# Shaping an antibody interface against a Halococcus HTH protein

The target is a helix-turn-helix (HTH) domain-containing protein from Halococcus thailandensis. The site spans a helical surface and two strands joined by a short loop, and the binder is an antibody Fv.

Target sequence: MIPVTEERDDEGQYSSSWSEADFLEALREFDGVAGTRDVAERVGCSRKTAYRWLTDLAEKNEIDQRTAGRELIWLLAEDG

Starting antibody: VH: QVQLQQSGPDVVRPGVSVKISCKGSGYDLKDFSMHWVKQSHAKSLEWIGVIFAQIGFLKYNQKFKGKAAITVDKSSSTAYLELARLTSEDSAIYYCASRDFRDDSDYWGQGTSVTVSS VL: DIVLTQSPATLSVTPGDSVSLSCRASQTVGKNLHWYQQKSHESPRLLIKYASERASGIPSRFSGSGSGTDFTLSINSVETEDFGMYFCQQDYQYPSTFGAGTKLELK

Predicted complex (target, then binder):
Amino acid sequence: MIPVTEERDDEGQYSSSWSEADFLEALREFDGVAGTRDVAERVGCSRKTAYRWLTDLAEKNEIDQRTAGRELIWLLAEDG
Amino acid sequence: QVQLQQSGPDVVRPGVSVKISCKGSGYDLKDFSMHWVKQSHAKSLEWIGVIFAQIGFLKYNQKFKGKAAITVDKSSSTAYLELARLTSEDSAIYYCASRDFRDDSDYWGQGTSVTVSS
Amino acid sequence: DIVLTQSPATLSVTPGDSVSLSCRASQTVGKNLHWYQQKSHESPRLLIKYASERASGIPSRFSGSGSGTDFTLSINSVETEDFGMYFCQQDYQYPSTFGAGTKLELK
């Protein structure tokens, strides 16, 4: 079934109906810590799309951002 | 297209400090970490350290603590490597290399040759 | 520090030969092992990331394998443009380290 929302992002990909909740749930499934690639695969989006959503969440202080070697690592905030 | 352009002195006297620049174009520093790498004539590449300005992350190889200082100027998308109190052991080619977190690509500057002459 | 030992130090080959380059780590680096090519008077170029994933624009004759401590870069049917130095790098733990390299040269 093809999604009804077909806006393209900056890379020419269709902008599906993903939400911030999708990315937060993916992080929870990785016990609150995951790399961009793992989140992208879990959500079913491109690495660039996951990066944009995760960066927006980090700018809102809903998640934290770290680097490990070549990867960005995203962490759910511990405010509980 | 991302490009890294390096500059800095070529031949320097022992005991002075030098500052090498690495100016990026085609990117925003918030999406990149910047690494510095030393390549001596007879040796492999040595990792000096990394800066990721977006989160204030800075890590040095212990071997280069006290020798190297890595900084960044966000407004000009320029990273710097300063080498202190040069000796002949500091003669090498120095590279900057960026890691693009958006698509996991990397980019390398053309290298800066530093020759310490007594 | 994690030591990466590359072997052999030099490979002399004829174009069309297939070759394998070894990189052994002194302790596990998982899949965090990357391969670079460096031609004379050029900057290093990323070939393989995470042991086996080709970087963008890298020809399919290059492939990588391994995990943990033993890694291999394979070049199927070497071309004249492939001559140069090949380095492995780990970024599993700080400090990141490189192997001493393997020189691929014309026989």

The target's helices present Arg37, Arg47, Lys48 and Tyr51, while its strands and loop run from Gln65 to Leu72. Numbering is sequential along each chain, rather than following an antibody scheme. All structures and outcomes here are model predictions, untested by experiment. Each design is made from the best so far, called the template, and compared with it.

## The heavy-chain loops

What happens when heavy-chain Asp103 goes to Arg and Asp104 to Thr?

Result: The design is expected to be a weaker binder, and the template stays. Asp104 forms salt bridges with target Arg37 and Arg70, while Asp103 grazes target Arg47 and Lys48. The new design has no reliable pose, but removing acids and adding a positive charge probably suits this basic patch poorly.

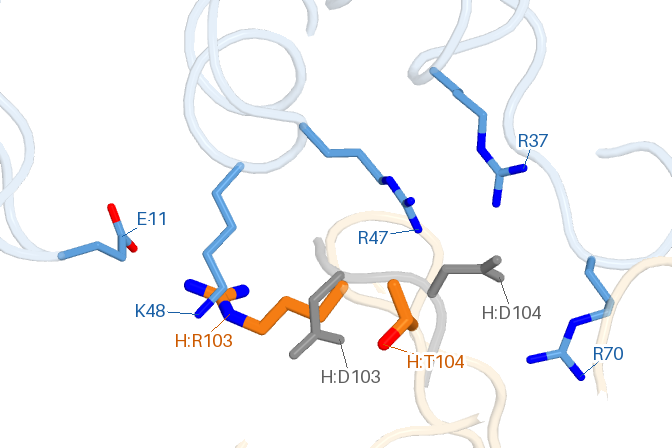
Heavy-chain Asp103 to Arg and Asp104 to Thr are overlaid on the template's pose near target Arg37, Arg47 and Arg70, with old side chains gray, new ones orange and target residues blue. These views use one predicted model apiece and draw its polar contacts as dashes; the text follows the consensus of the predictions, so the two can differ.

How does heavy-chain Asp31 to Ile fare together with Phe52 to Gln?

Result: It underperforms badly in silico and is dropped. In the template, Asp31 hydrogen-bonds to target Tyr51, and Phe52 rests against target Thr67 and Leu72. Ile lacks the polar group and Gln the ring, but with no dependable structure, neither loss can be singled out.

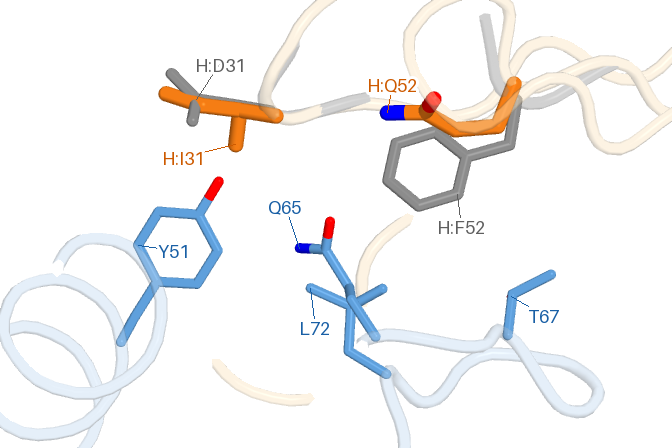
Heavy-chain Asp31 to Ile and Phe52 to Gln are overlaid on the template's pose near target Tyr51, Thr67 and Leu72.

What about heavy-chain Phe57 to Glu, Arg99 to Phe and Arg102 to Tyr?

Result: The modelled interaction gets stronger, and all three substitutions enter the template. Phe99 keeps the contact with target Arg70 without putting two positive charges together. Tyr102 extends its predecessor's contact with target Tyr51 to Arg47 and Lys48, while Glu57 only skims target Thr67, where Phe sat closely. Heavy-chain Ser33 and His35 also gain contacts with target Arg70. Relief of charge repulsion is a plausible reason, though the credit belongs to the set.

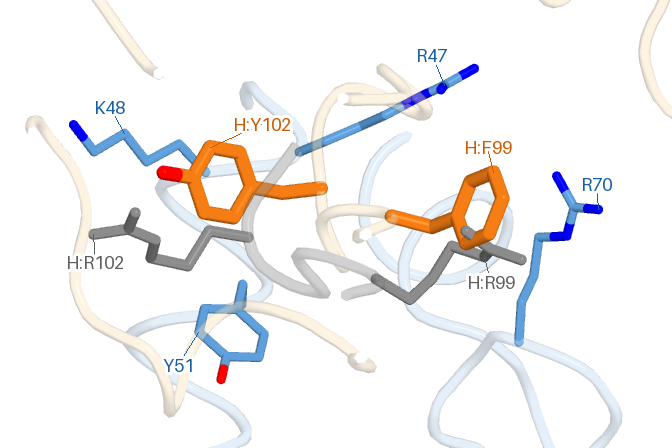
Heavy-chain Arg99 to Phe and Arg102 to Tyr are shown with target Arg47, Lys48, Tyr51 and Arg70.

What does heavy-chain Asp31 to Ser do?

Result: The design underperforms in silico, so Asp stays. Asp31 now only brushes target Tyr51, and Ser makes no lasting contact. So small a difference explains little, although the negative charge may help near a basic surface.

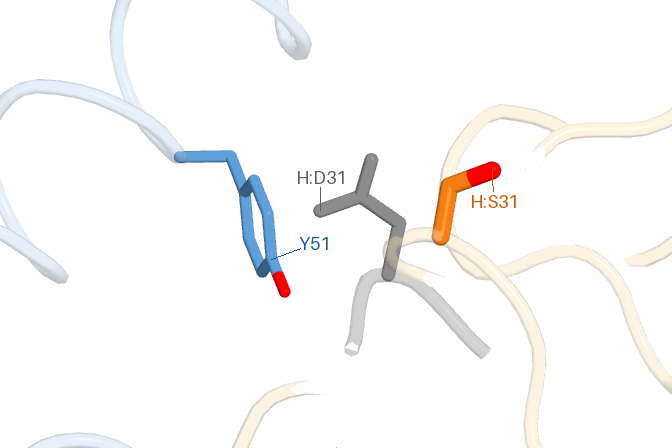
Heavy-chain Asp31 to Ser is shown beside target Tyr51.

## Around the target's Arg70 and Tyr51

What follows from heavy-chain Phe99 to Tyr with light-chain Asp91 to Met and Tyr94 to Arg?

Result: This is expected to be a much weaker binder and is set aside. All three positions meet the target's loop in the template: Phe99 lies against Arg70, Asp91 forms a salt bridge with it, and Tyr94 hydrogen-bonds to the Gly69 backbone. The new design cannot be placed with confidence, so each substitution's share is unknown.

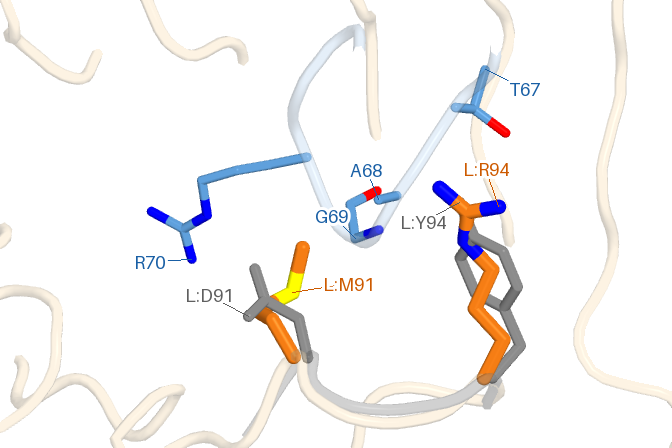
Light-chain Asp91 to Met and Tyr94 to Arg are overlaid on the template's pose near target Gly69 and Arg70.

How does heavy-chain Asp31 to Val compare?

Result: The modelled interaction gets weaker, and the template is unchanged. Val sits more closely against target Tyr51 than Asp does, but heavy-chain His35, Phe52 and Phe101 lose contact with target Arg70, Leu72 and Tyr51, respectively. Since both Ser and Val fall short, the charge at this position may matter more than close packing.

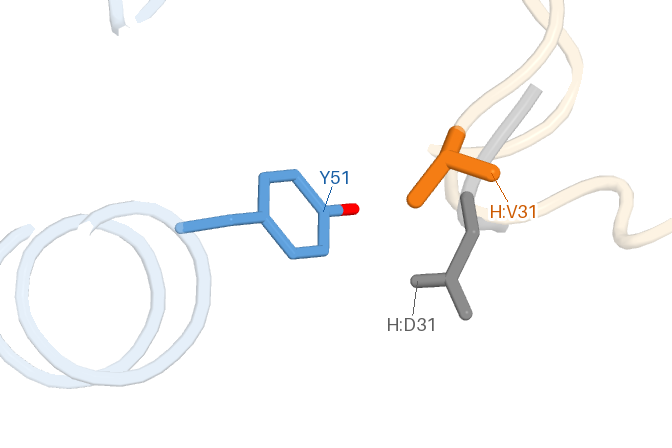
Heavy-chain Asp31 to Val is shown beside target Tyr51.

What if heavy-chain Phe99 goes to Gln and light-chain His34 to Glu?

Result: The design underperforms by a wide margin in silico and is discarded. Both original rings lie against target Arg70. Glu could in principle pair with that arginine, but no trustworthy pose emerges. Losing the flat surfaces around it may outweigh any attraction.

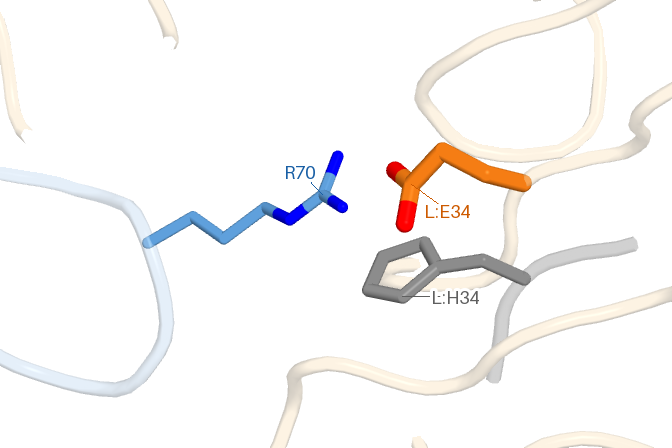
Light-chain His34 to Glu is shown beside target Arg70.

What comes of heavy-chain Lys30 to Leu with light-chain Tyr94 to Leu?

Result: The design is expected to be a weaker binder, and neither substitution is kept. Position 30 retains its backbone hydrogen bond to target Tyr51. Leu94 loses Tyr's contacts with target Gly69, while heavy-chain Glu57 and Lys59 gain hydrogen bonds to target Thr67. These mixed changes do not identify the cause.

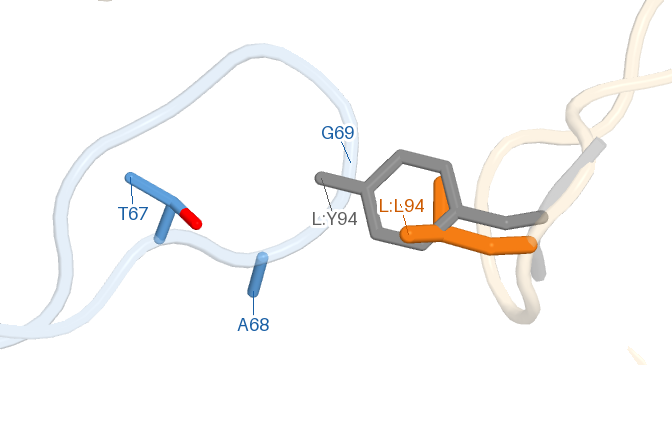
Light-chain Tyr94 to Leu is shown with target Thr67, Ala68 and Gly69.

What is the effect of heavy-chain Gln54 to Arg?

Result: The design outperforms the template in silico and replaces it. Arg keeps Gln's hydrogen bond to target Tyr51, reaches target Thr55 and forms a salt bridge with target Glu59, although heavy-chain Lys30 loses its backbone bond to Tyr51. A long, positive side chain probably suits this spot because an acidic partner is within reach.

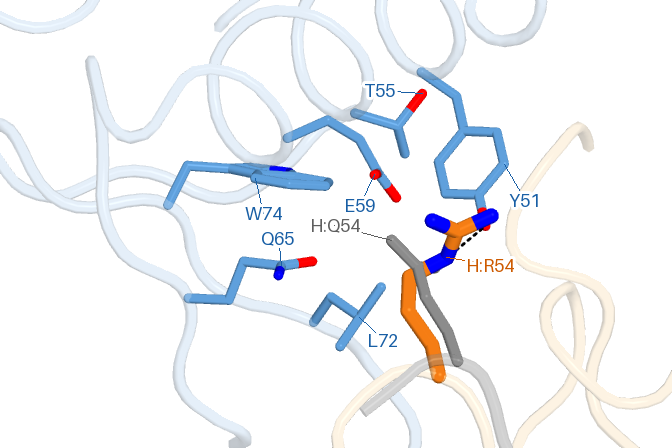
Heavy-chain Gln54 to Arg is shown with target Tyr51, Thr55 and Glu59.

## The light-chain CDR3 and its neighbours

How does heavy-chain Asp104 to Gly fare alongside light-chain Asp91 to Tyr?

Result: The modelled interaction gets stronger, and both are carried forward. Gly104 gives up a salt bridge with target Arg47 but removes a negative charge close to target Glu71. Tyr91 trades a salt bridge with target Arg70 for packing against it, and still touches target Gly69. Less repulsion, better packing or both could be responsible.

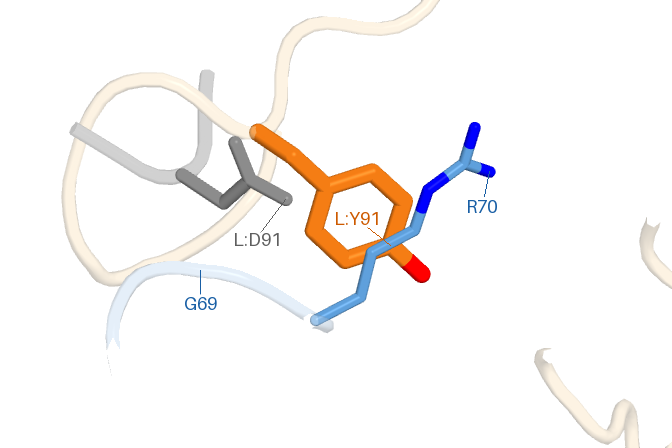
Light-chain Asp91 to Tyr is shown with target Gly69 and Arg70.

What happens with light-chain Tyr91 to Asp alone?

Result: This reversal underperforms in silico, so Tyr stays. Asp restores the salt bridge with target Arg70, and light-chain Tyr36 and Gln89 regain hydrogen bonds to that residue. With heavy-chain Gly104 held constant, the comparison isolates a benefit from Tyr91, suggesting that a ring against the arginine is worth more here than those polar contacts.

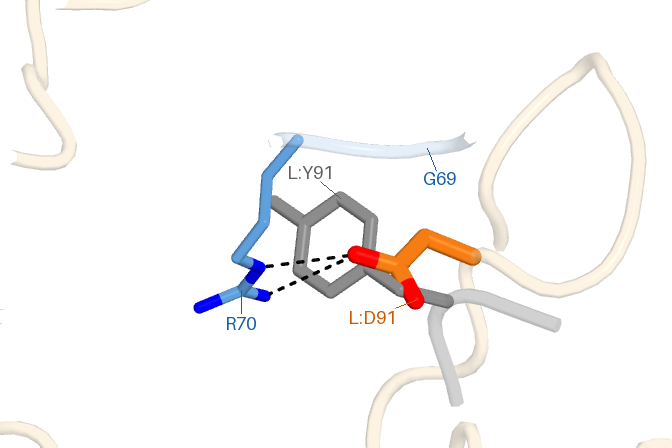
Light-chain Tyr91 to Asp is shown with target Gly69 and Arg70.

What does light-chain Tyr94 to Gly do?

Result: The design is expected to be a stronger binder and becomes the template. Tyr touches target Gly69 and hydrogen-bonds to its backbone, whereas Gly makes no persistent contact. The contacts do not explain the gain, but extra room or flexibility may let the light-chain loop settle better.

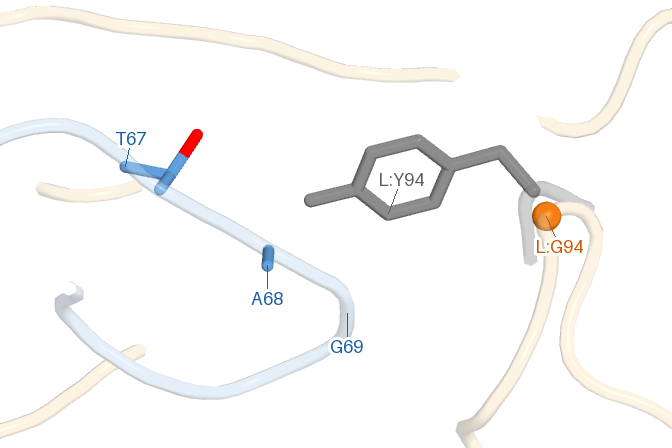
Light-chain Tyr94 to Gly is shown with target Thr67, Ala68 and Gly69.

What about heavy-chain Asp103 to Asn with light-chain Tyr50 to Asn and Tyr91 to Leu?

Result: The modelled interaction gets far weaker, and the template stands. Asp103 only grazes target Arg47, but Tyr50 lies against target Arg37 and Glu71, hydrogen-bonding to the latter, and Tyr91 covers target Arg70. Losing both rings is a plausible cause, though the pose is uncertain and no substitution is isolated.

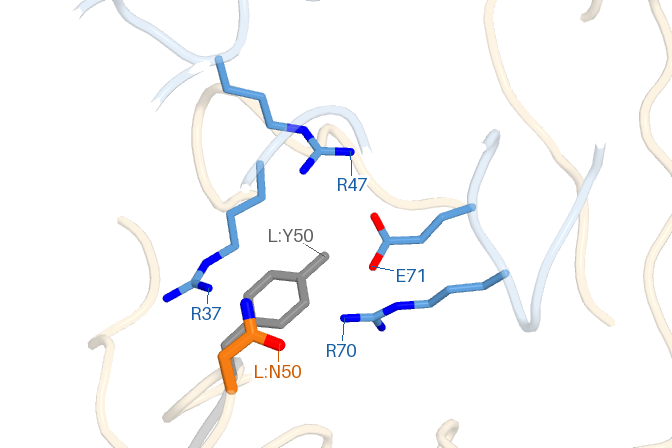
Light-chain Tyr50 to Asn is overlaid on the template's pose near target Arg37, Arg47, Arg70 and Glu71.

## Where the heavy chain meets the target's strands and loop

How does heavy-chain Phe52 to Glu perform?

Result: It underperforms severely in silico and is not kept. Phe spans target Thr67, Arg70 and Glu71, whereas Glu scarcely reaches target Gln65 and Thr67. Heavy-chain Ser33 and His35 also let go of target Arg70, although heavy-chain Glu57 and Phe101 find new contacts. The ring probably helps seat the target's loop, and an acid may be unwelcome near target Glu71.

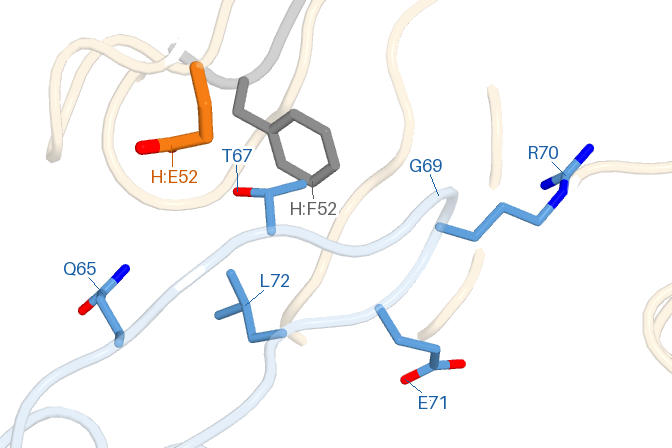
Heavy-chain Phe52 to Glu is shown with target Gln65, Thr67, Arg70 and Glu71.

What is the effect of heavy-chain Phe99 to Leu?

Result: The design is expected to be a far weaker binder, so Phe remains. Leu still touches target Arg70 but no longer Glu71. Contacts appear elsewhere, yet heavy-chain Ser33 and His35 lose target Arg70, and heavy-chain Phe52 loses target Glu71. Hydrophobicity alone seems insufficient here, and the ring's size and flatness probably matter.

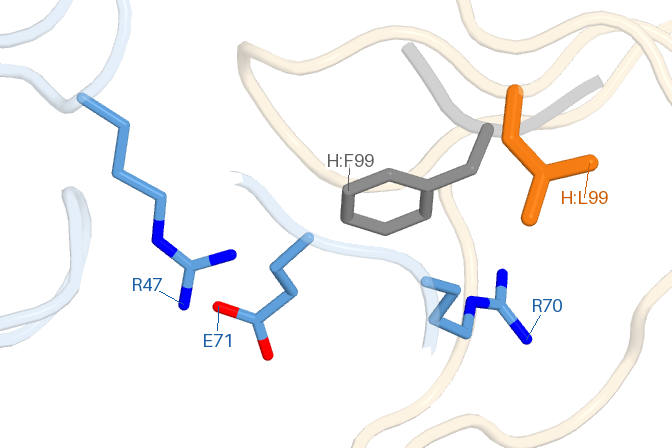
Heavy-chain Phe99 to Leu is shown with target Arg47, Arg70 and Glu71.

## The whole interface

The best design is the one that introduces light-chain Tyr94 to Gly. It also carries light-chain Asp91 to Tyr and heavy-chain Gln54 to Arg, Phe57 to Glu, Arg99 to Phe, Arg102 to Tyr and Asp104 to Gly. It far outperforms the starting antibody in silico, with a confidently predicted interface.

Its sequence: VH: QVQLQQSGPDVVRPGVSVKISCKGSGYDLKDFSMHWVKQSHAKSLEWIGVIFARIGELKYNQKFKGKAAITVDKSSSTAYLELARLTSEDSAIYYCASFDFYDGSDYWGQGTSVTVSS VL: DIVLTQSPATLSVTPGDSVSLSCRASQTVGKNLHWYQQKSHESPRLLIKYASERASGIPSRFSGSGSGTDFTLSINSVETEDFGMYFCQQYYQGPSTFGAGTKLELK

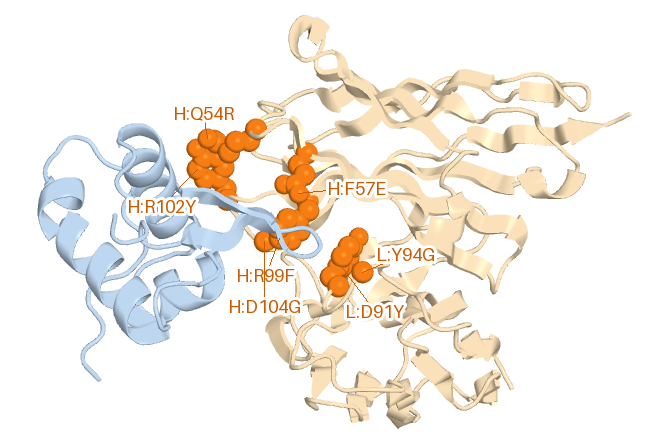
The final complex shows the target in pale blue and the binder in pale orange, with side chains that differ from the start as orange spheres.

Above all, the predictions favor rings around target Arg70: heavy-chain Phe52, Phe99 and His35, with light-chain His34 and Tyr91. Single substitutions support Phe52, Phe99 and Tyr91 directly. Heavy-chain Asp106 supplies that arginine's salt bridge, and heavy-chain Ser33 hydrogen-bonds to its backbone.

On the helical side, the favored design meets target Tyr51 with aromatic heavy-chain Phe101 and Tyr102, and with hydrogen bonds from heavy-chain Asp31 and Arg54. The salt bridge from Arg54 to target Glu59 is absent from the final model. Light-chain Tyr50 and Glu53 offer target Arg37 a ring and an acid, while polar heavy-chain Glu57 and Lys59 hold target Thr67. Gly is favored at light-chain position 94 despite making no steady contact.

The predictions argue against replacing heavy-chain Asp31 with a neutral residue and, less directly, against placing Arg in the heavy-chain CDR3, which faces the target's basic residues. Most clearly, they disfavor trading the central aromatic rings for acidic or aliphatic side chains, even when the trade offers a salt bridge.